# Ranking antibody Fv mutants against a Cro/Cl family transcriptional regulator

The target is a Cro/Cl family transcriptional regulator from Comamonadaceae.

Target sequence: MKPSEDSMEALDEAIAIAGGVGVLASRIGVAASAPNMWKKRRSVPAEHCPAIERETGVRCERLRACVPWDVLRMQSQPAVEA

Starting Fv, numbered sequentially along each chain: VH: EVQLVESGGGLVKPGGSLRLSCAASGFTLSSYPMHWVRQTPEKRLEWVATIIGKRGTTYFPDSVKGRFTISRDNAKNSLYLQMNSLRAEDTAVYYCARYNHGGEDDSQSGMDVWGQGTTVTVSS VL: DIVMTQTPLSLSVTPGQPASISCKSSQRVRESGEYILLNWYLQKPGQSPQLLIYNASNRASGVPDRFSGSGSGTDFTLKISRVEAEDVGVYYCMQRDKLLFTFGGGTKVEIK

Here is the predicted structure of the unmutated complex.
């Protein structure tokens, strides 16, 4: 699956888990039109991926694969795991 | 016209297996979250399985997790429920349902299309 | 687990009279602005359930305006302003947060 197709699949899953487009938008603090605009552009803004994951469990790595999310997650882990 | 038709119900002994089918017409099945909901003899409705997305991510309540599997065949536009290790409490009418999450307009959020149901009886 | 409790279990109504059905949840039903994750379904005799009300108060397509829903938090109400013969059946509330669909036990509405 192409990265943009996997990203849009991830967004669709997040919408379904949240219970609707408007529900997701409201919970992550964006306009109700924003998720449809992201679908049109075939890109989820990186700054919104953490809130989407918080609300739905859909991983940032699926929502926007080009960001090194593993680096950000490591900063919150005990150093002994490195 | 949008339609869902279930089949494959029947009588089965405890510990047995059954596979239910749901044929969809009038829409592309993989474009919507799809669910199985059962209605017990006491008329209680219980959600039992979900499949979402084109890659087919699945979800189940604890009561059936590990025993039930949901799948689909996009070429046949059909949804399936594989039920293993059946118990008497699994006796129910099984419905498949389409979930409308609002798409591009978010006017009707819910299970907006249901099939007619197929009956599963688990009895010795 | 959230439990959805409906009252009454059954209701016998003279045609043309109002009916009222209560749905109470054991936990707050989540809401996001105007989006309240509580739906109502009607199952007419011999039929599968059909969507009646979504977001607690919004009528689904084709649903007559004699049906109205209200409530938030843990207390929800479905009202039929004037019951007609076609309204007979079992009414279910359902919460729909995080794909954890939980239905109420149902309220049977009959004409007397």
């Amino acid at each position: 699956m192409k990265p943009s197709e996997d990203s849009m699949e991830a967004l669709d899953e997040a919408i379904a888990i949240a219970g609707g487009v408007g529900v997701l938008a409201s919970r992550i603090g964006v306009a109700a039109s924003a998720p449809n605009m992201w679908k049109k552009r075939r890109s989820v803004p990186a700054e919104h991926c953490p809130a989407i994951e918080r609300e739905t469990g859909v991983r940032c790595e699926r929502l926007r694969a080009c960001v090194p999310w593993d680096v950000l997650r490591m900063q919150s882990q005990p150093a002994v795991e490195a | 016209e949008v339609q869902l038709v279930e089949s494959g119900g029947g009588l089965v002994k405890p510990g047995g297996s059954l596979r239910l089918s749901c044929a969809a017409s009038g829409f592309t099945l993989s474009s919507y979250p799809m669910h199985w909901v059962r209605q017990t003899p006491e008329k209680r409705l219980e959600w039992v399985a979900t499949i979402i997305g084109k890659r087919g991510t699945t979800y189940f309540p604890d009561s059936v997790k590990g025993r039930f599997t949901i799948s689909r065949d996009n070429a046949k536009n059909s949804l399936y429920l594989q039920m293993n290790s059946l118990r008497a409490e699994d006796t129910a009418v099984y419905y498949c349902a389409r979930y409308n999450h609002g798409g591009e307009d978010d006017s009707q959020s819910g299970m907006d299309v249901w099939g007619q149901g197929t009956t599963v009886t688990v009895s010795s | 687990d959230i439990v959805m409790t409906q009252t009454p279990l059954s209701l016998s109504v003279t045609p043309g009279q109002p009916a009222s059905i209560s749905c109470k949840s054991s936990q707050r039903v989540r809401e996001s602005g105007e989006y309240i994750l509580l739906n109502w379904y009607l199952q007419k005799p011999g039929q599968s359930p059909q969507l009646l009300i979504y977001n607690a108060s919004n009528r689904a397509s084709g649903v007559p305006d004699r049906f109205s829903g209200s409530g938030s938090g843990t207390d929800f109400t479905l009202k039929i302003s004037r019951v007609e013969a076609e309204d007979v059946g079992v009414y279910y509330c359902m919460q729909r947060d995080k794909l954890l669909f939980t239905f109420g036990g149902g309220t049977k509405v009959e004409i007397k």

Every structure and outcome below is a model's prediction, and none has been checked by experiment.

## Mutant 1: VH D106S, VL K98R

VH Asp106 has no stable target contact, while VL Lys98 forms a backbone hydrogen bond with target Ile17. In the computational screen, D106S with K98R is predicted to leave binding about unchanged, so the parent sequence stays.

VH Ser106 is equally uninvolved. VL Arg98 keeps the bond, rests against target Ile17 and hydrogen-bonds to the target Glu55 backbone, but the extra contacts bring no clear benefit.

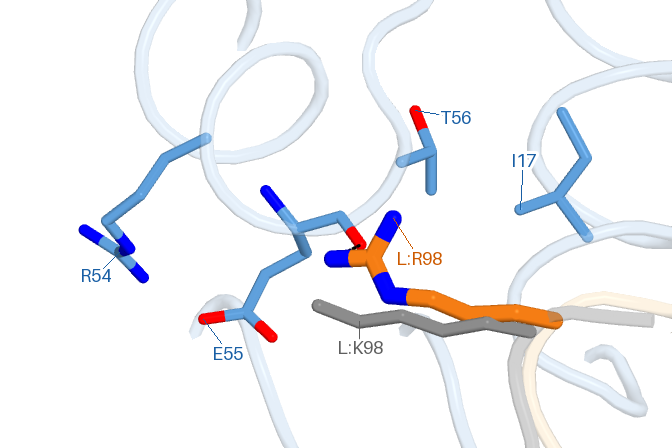
VL K98R near target Ile17 and Glu55, with the old side chain gray, the new one orange and target residues blue. Dashes in these pictures mark polar contacts in a single prediction; the description keeps to bonds found in a majority of the models.

## Mutant 2: VH S109Y, VL R96Q, VL K98L

VH Ser109 grazes target Gly19, VL Arg96 hydrogen-bonds to that glycine's backbone, and VL Lys98 bonds to target Ile17. Judged against the parent sequence, this mutant's predicted hold is firmer, and all three mutations carry forward.

VH Tyr109 covers target Gly19, Gly20 and Val23 and bonds to the Gly22 backbone. VL Leu98 swaps its bond for packing against target Ile17, and VL Gln96 makes only glancing contact. VL Glu31 gains a backbone bond to target Arg27, while VL Arg30 loses its salt bridge to target Glu55. Glycines leave backbone exposed for a ring to lie on, which may help, although the tyrosine's share is not isolated.

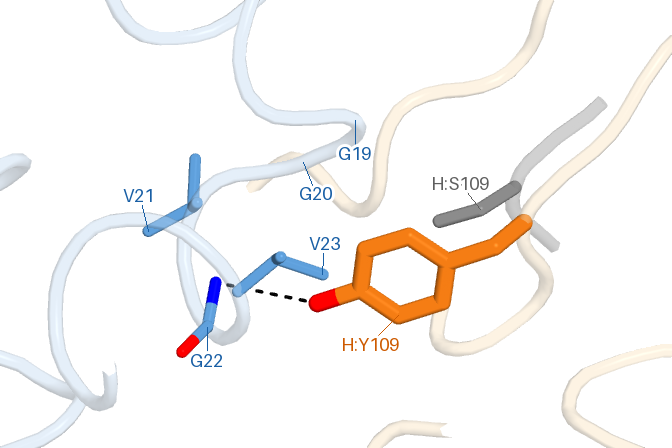
VH S109Y beside target residues Gly19 through Val23.

## Mutant 3: VH R55D, VH Y99N

VH Arg55 leans on target Glu9, and VH Tyr99 brushes target Gly19. I'd call this pair a predicted loser for binding, and it is dropped.

VH Asp55 puts negative charge beside target Glu9, a plausible repulsion, and VH Asn99 has no lasting contact. VH His101 and Tyr109 also lose their bonds to the backbone of target Val21 and Gly22, respectively.

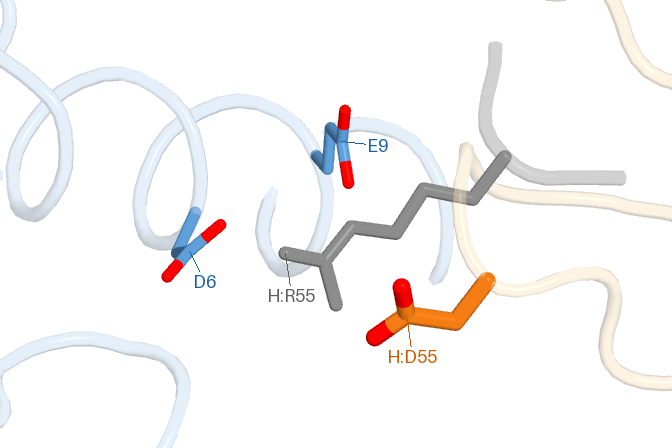
VH R55D near target Asp6 and Glu9.

## Mutant 4: VL E31W, VL S32H

The VL Glu31 backbone bonds to target Arg27. VL Ser32 touches that arginine and bonds through its backbone to target Ser26. The predicted annotation for this pair is affinity-reducing, so the parent sequence stands.

VL His32 retains the serine's contacts, but VL Trp31 loses the bond and finds no steady partner. I suspect that loss matters, though the mutations are not separated.

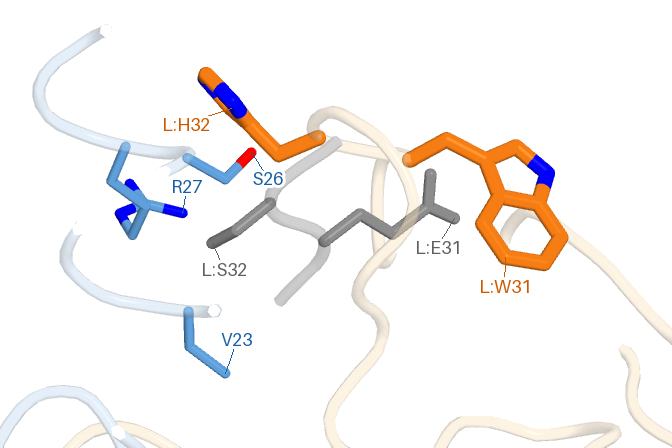
VL E31W and S32H near target Ser26 and Arg27.

## Mutant 5: VL S32N, VL L98I, VL L99Q

VL Ser32 contacts target Ser26 and Arg27, while VL Leu98 and Leu99 both sit against target Ile17. What happens to predicted binding is that it drops sharply, and the mutant is discarded.

The modelled complex is too uncertain to read contacts from. A polar glutamine may suit the hydrophobic target Ile17 poorly.

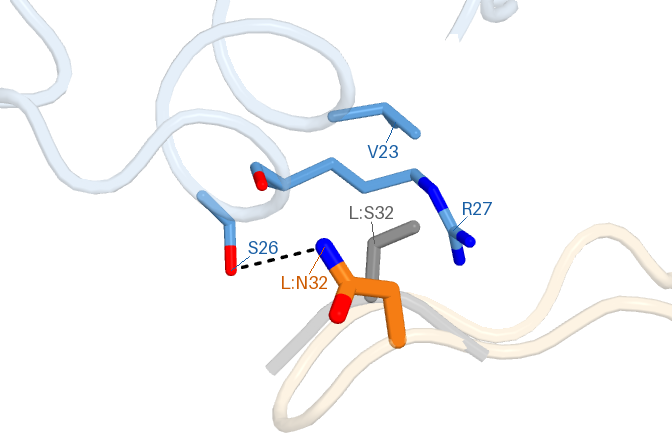
VL S32N with target Val23, Ser26 and Arg27.

## Mutant 6: VH Y59K, VH Y109L, VL L99K

VH Tyr59 skims target Ile17, VL Leu99 presses against it, and VH Tyr109 covers the target's glycine-rich stretch. In this mutant, predicted binding is greatly diminished, so nothing carries forward.

No reliable binding geometry emerges. Two lysines near a hydrophobic residue could be costly, as could losing the tyrosine's ring and hydroxyl at VH position 109.

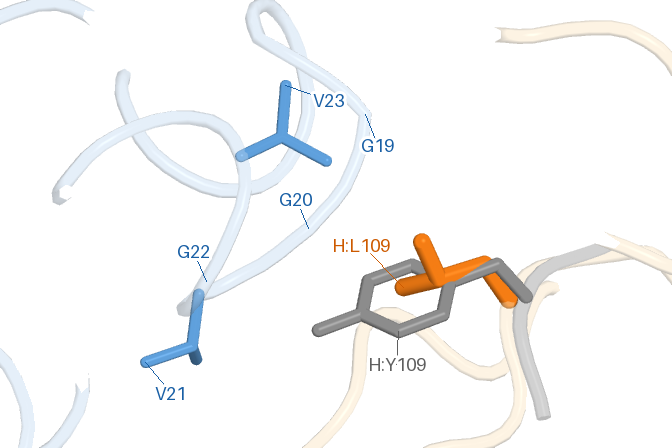
VH Y109L with target residues Gly19 through Val23.

## Mutant 7: VH Y99E, VH H101I

VH Tyr99 only just reaches target Gly19. VH His101 lies against target Ile15 and Ala16 and shares a backbone hydrogen bond with Val21. The screen predicts that this pair strengthens binding, making it the new parent sequence.

VH Ile101 keeps those contacts and adds target Gly20, VH Glu99 has no stable contact, and VH Arg55 picks up target Met1. Isoleucine probably suits this nonpolar patch better than histidine, though Y99E may contribute.

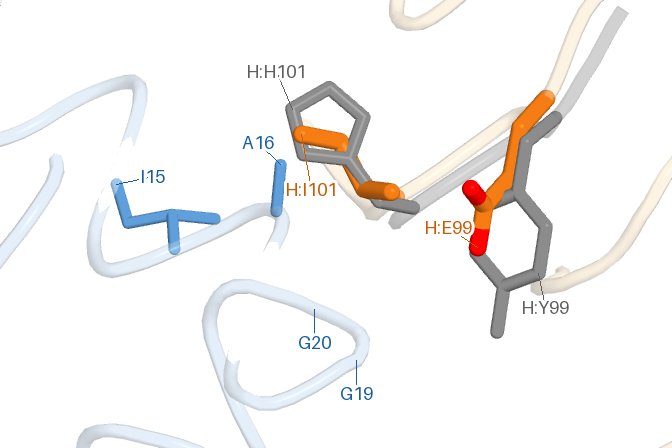
VH H101I and Y99E near target Ile15, Ala16, Gly19 and Gly20.

## Mutant 8: VH I52F, VH G53R, VH R55F

VH Ile52 rests on target Glu13 and Ala16, and VH Gly53 grazes target Glu9. VH Arg55 contacts target Met1 and Glu9 and forms a salt bridge with Asp6. Against the parent sequence, the modelled hold is far looser, and the mutant is rejected.

The Fv cannot be placed with confidence. Crowding from three bulky substitutions in CDR-H2 is one possible cause.

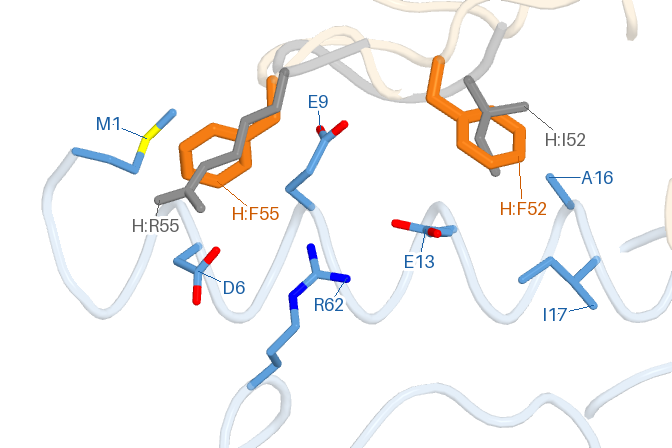
VH I52F and R55F with target Asp6, Glu9, Glu13 and Ala16.

## Mutant 9: VH P33F, VH G102Y, VL Y35W

VH Pro33 touches target Ala16, VH Gly102 brushes target Val21, and VL Tyr35 covers target Gly22, Val23 and Ser26. I'd call this set a heavy loser for predicted binding, and the parent sequence stays.

There is no trustworthy pose to inspect. Every side chain grows, so the surfaces may no longer fit together.

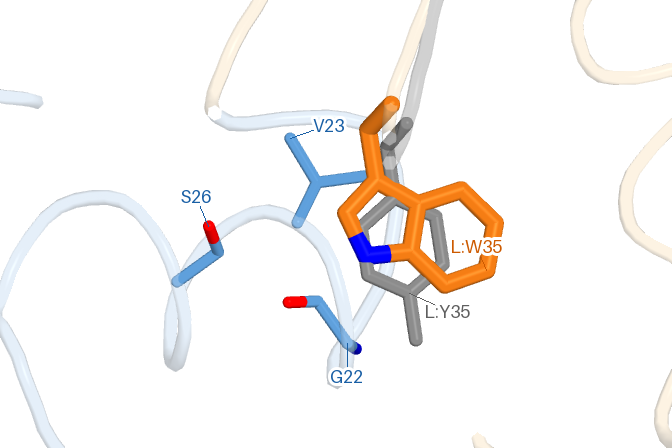
VL Y35W with target Gly22, Val23 and Ser26.

## Mutant 10: VH Y109F, VL E31I, VL L98I

VH Tyr109 lies on target Gly20 and bonds to the Gly22 backbone. VL Glu31 bonds to target Arg27, and VL Leu98 touches target Ile17. The computed annotation is strongly affinity-reducing, so these mutations are dropped.

The binding mode is unresolved. Phenylalanine lacks tyrosine's hydrogen-bonding hydroxyl, but L98I also appears in mutant 5 and is another suspect.

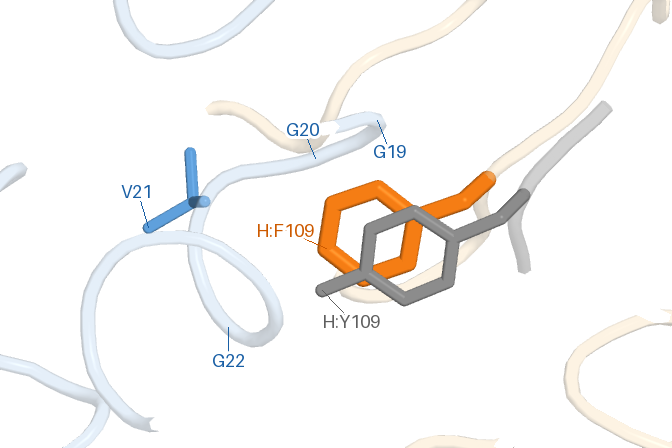
VH Y109F with target residues Gly19 through Gly22.

## Mutant 11: VH G102W, VL Y35N

VH Gly102 skims target Val21, while VL Tyr35 spans target Gly22, Val23 and Ser26. What happens to predicted binding is that it roughly stays put, leaving the parent sequence in place.

VH Trp102 reaches target Asp12 and Ile15, whereas VL Asn35 keeps only target Val23. Contacts also shift elsewhere, including a new salt bridge from VH Arg55 to target Glu13. Gains and losses may cancel.

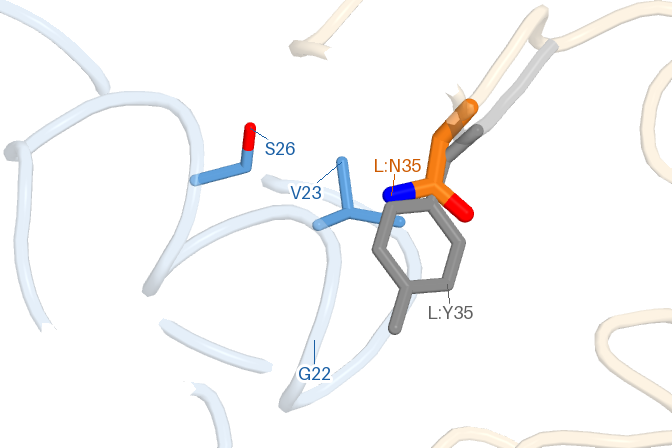
VL Y35N near target Gly22, Val23 and Ser26.

## Mutant 12: VH G103Y, VL S32F

VH Gly103 hardly contacts target Asn36, and VL Ser32 engages target Ser26 and Arg27. In this mutant, predicted binding is enhanced, and both mutations join the parent sequence.

VH Tyr103 hydrogen-bonds to target Asp12, nestles against Ile15, Val21 and Lys39, and bonds through its backbone to Asn36. VL Phe32 keeps the serine's contacts. The tyrosine is the likelier contributor, although it is never tried alone. The gain comes despite VH Glu104 losing a salt bridge to target Lys40 and VL Glu31 losing its bond to target Arg27.

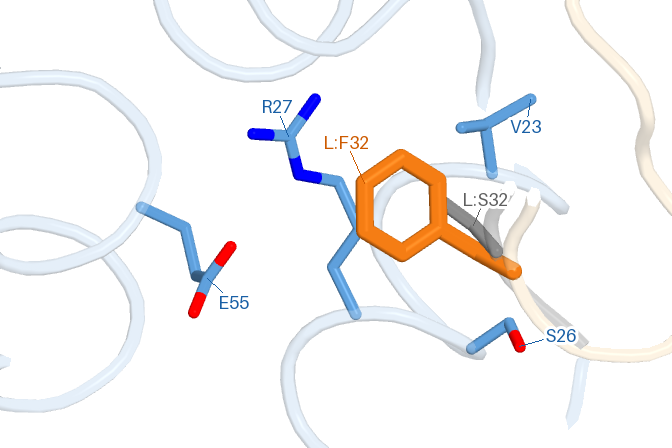
VL S32F near target Val23, Ser26 and Arg27.

## Mutant 13: VL F32P, VL L99H

VL Phe32 contacts target Ser26 and Arg27, and VL Leu99 sits on target Ala16 and Ile17. The screen predicts much weaker binding for this pair, so neither is kept.

VL Pro32 preserves those contacts and adds target Val23, but VL His99 merely grazes target Ile17. Lost hydrophobic packing is a reasonable explanation, consistent with the polar replacements in mutants 5 and 6.

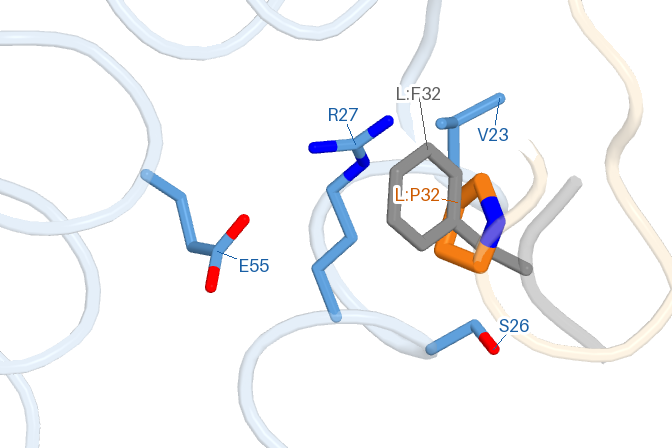
VL F32P near target Val23, Ser26 and Arg27.

## Mutant 14: VH G102N, VL L98Y

The VH Gly102 backbone bonds to target Asn36, and VL Leu98 rests against target Ile17. Judged against the parent sequence, the expected hold is much looser, and the pair is set aside.

VH Asn102 trades its bond for contact with target Val21. VL Tyr98 keeps target Ile17 and bonds to the Glu55 backbone. Meanwhile, VH Tyr103 loses target Asp12, Val21 and Lys39, so the damage may come from unsettling this neighbour of VH Asn102.

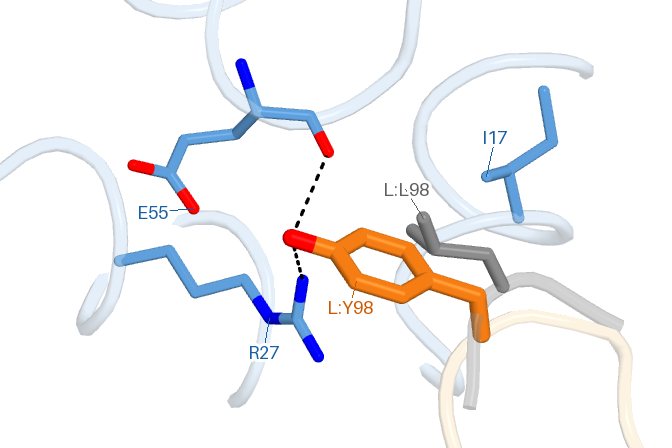
VL L98Y near target Ile17, Arg27 and Glu55.

## Mutant 15: VH R55G, VH Y109G, VL L98P

VH Arg55 bonds to target Glu9 and forms a salt bridge with Glu13. VH Tyr109 engages target Gly20 and Gly22, and VL Leu98 touches target Ile17. I'd call this a big predicted loser for binding, and it goes no further.

No dependable complex is modelled. The glycines remove two contacting side chains, and proline may distort CDR-L3.

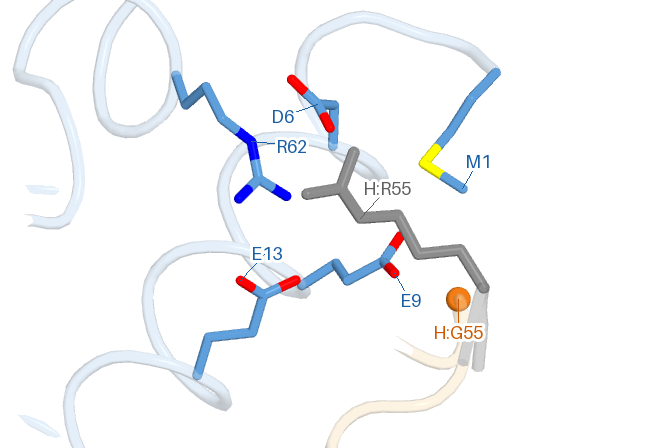
VH R55G with target Glu9, Glu13 and Arg62.

## Mutant 16: VH Y59D, VH G102R, VH Y103W

VH Tyr59 leans on target Ile17, VH Gly102 bonds to target Asn36, and VH Tyr103 occupies the patch around target Asp12. The predicted annotation is severely affinity-reducing, so the parent sequence remains.

The pose is uncertain. Aspartate may be a poor partner for target Ile17, and tryptophan may not reproduce the tyrosine's bond to target Asp12.

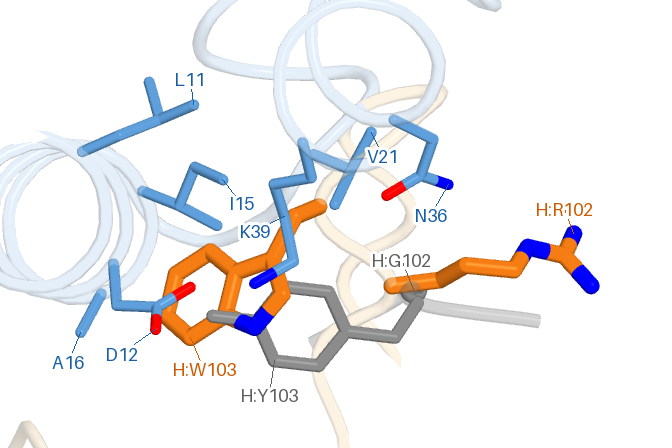
VH Y103W and G102R, laid onto the parent sequence's pose, with target Asp12, Ile15, Val21, Asn36 and Lys39.

## Mutant 17: VL R30K, VL F32N

VL Arg30 sits near the like-charged target Arg27, while VL Phe32 touches that arginine and bonds to target Ser26. What happens to predicted binding is that it goes down, and the pair is dropped.

VL Lys30 leaves the like charges close together, and VL Asn32 keeps both partners. The contacts do not explain the decline.

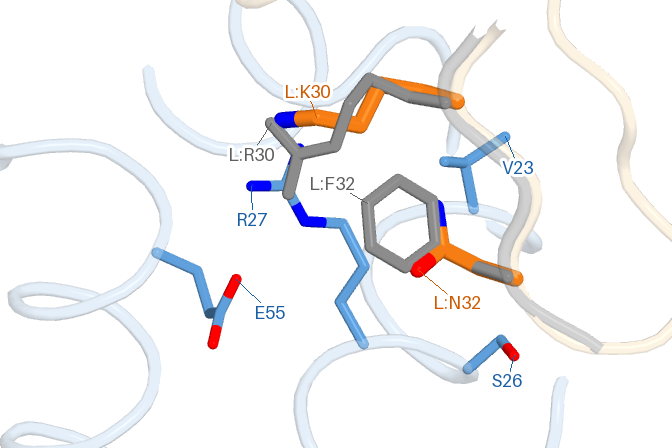
VL R30K and F32N near target Ser26 and Arg27.

## The best design and what the predictions favor

Mutant 12 is the overall best, with a confidently modelled interface and far better predicted binding than the start. It carries VH Y99E, H101I, G103Y and S109Y, plus VL S32F, R96Q and K98L.

Final Fv: VH: EVQLVESGGGLVKPGGSLRLSCAASGFTLSSYPMHWVRQTPEKRLEWVATIIGKRGTTYFPDSVKGRFTISRDNAKNSLYLQMNSLRAEDTAVYYCARENIGYEDDSQYGMDVWGQGTTVTVSS VL: DIVMTQTPLSLSVTPGQPASISCKSSQRVREFGEYILLNWYLQKPGQSPQLLIYNASNRASGVPDRFSGSGSGTDFTLKISRVEAEDVGVYYCMQQDLLLFTFGGGTKVEIK

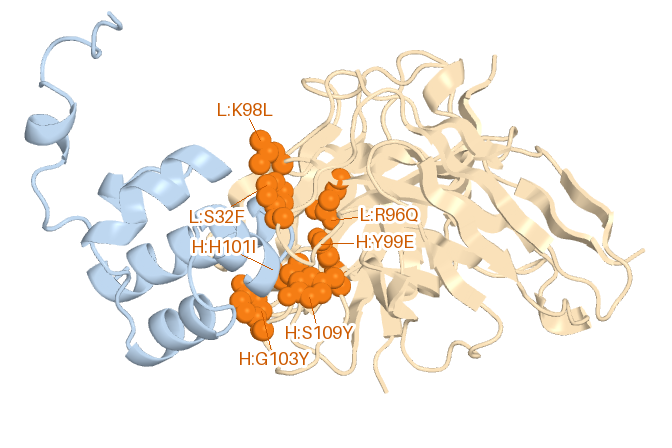
The whole final complex, with the target pale blue, the binder pale orange and side chains that differ from the start as orange spheres.

The predictions favor nonpolar cover over target Ile15 through Val23, secured by hydrogen bonds to exposed backbone. In CDR-H3, that means aliphatic VH Ile101, VH Tyr109 over the glycines, and VH Tyr103 reaching target Asp12. VL Leu98, VL Leu99 and VH Tyr59 surround target Ile17. At the edges, VH Arg55 complements target Glu13, and VL Phe32 lies against target Arg27.

The predictions disfavor polar replacements for VL Leu99, an acid at VH position 55, added bulk across CDR-H2, and replacing or unsettling VH Tyr103 or Tyr109. Every mutant combines several mutations, so these preferences for individual positions remain inferences.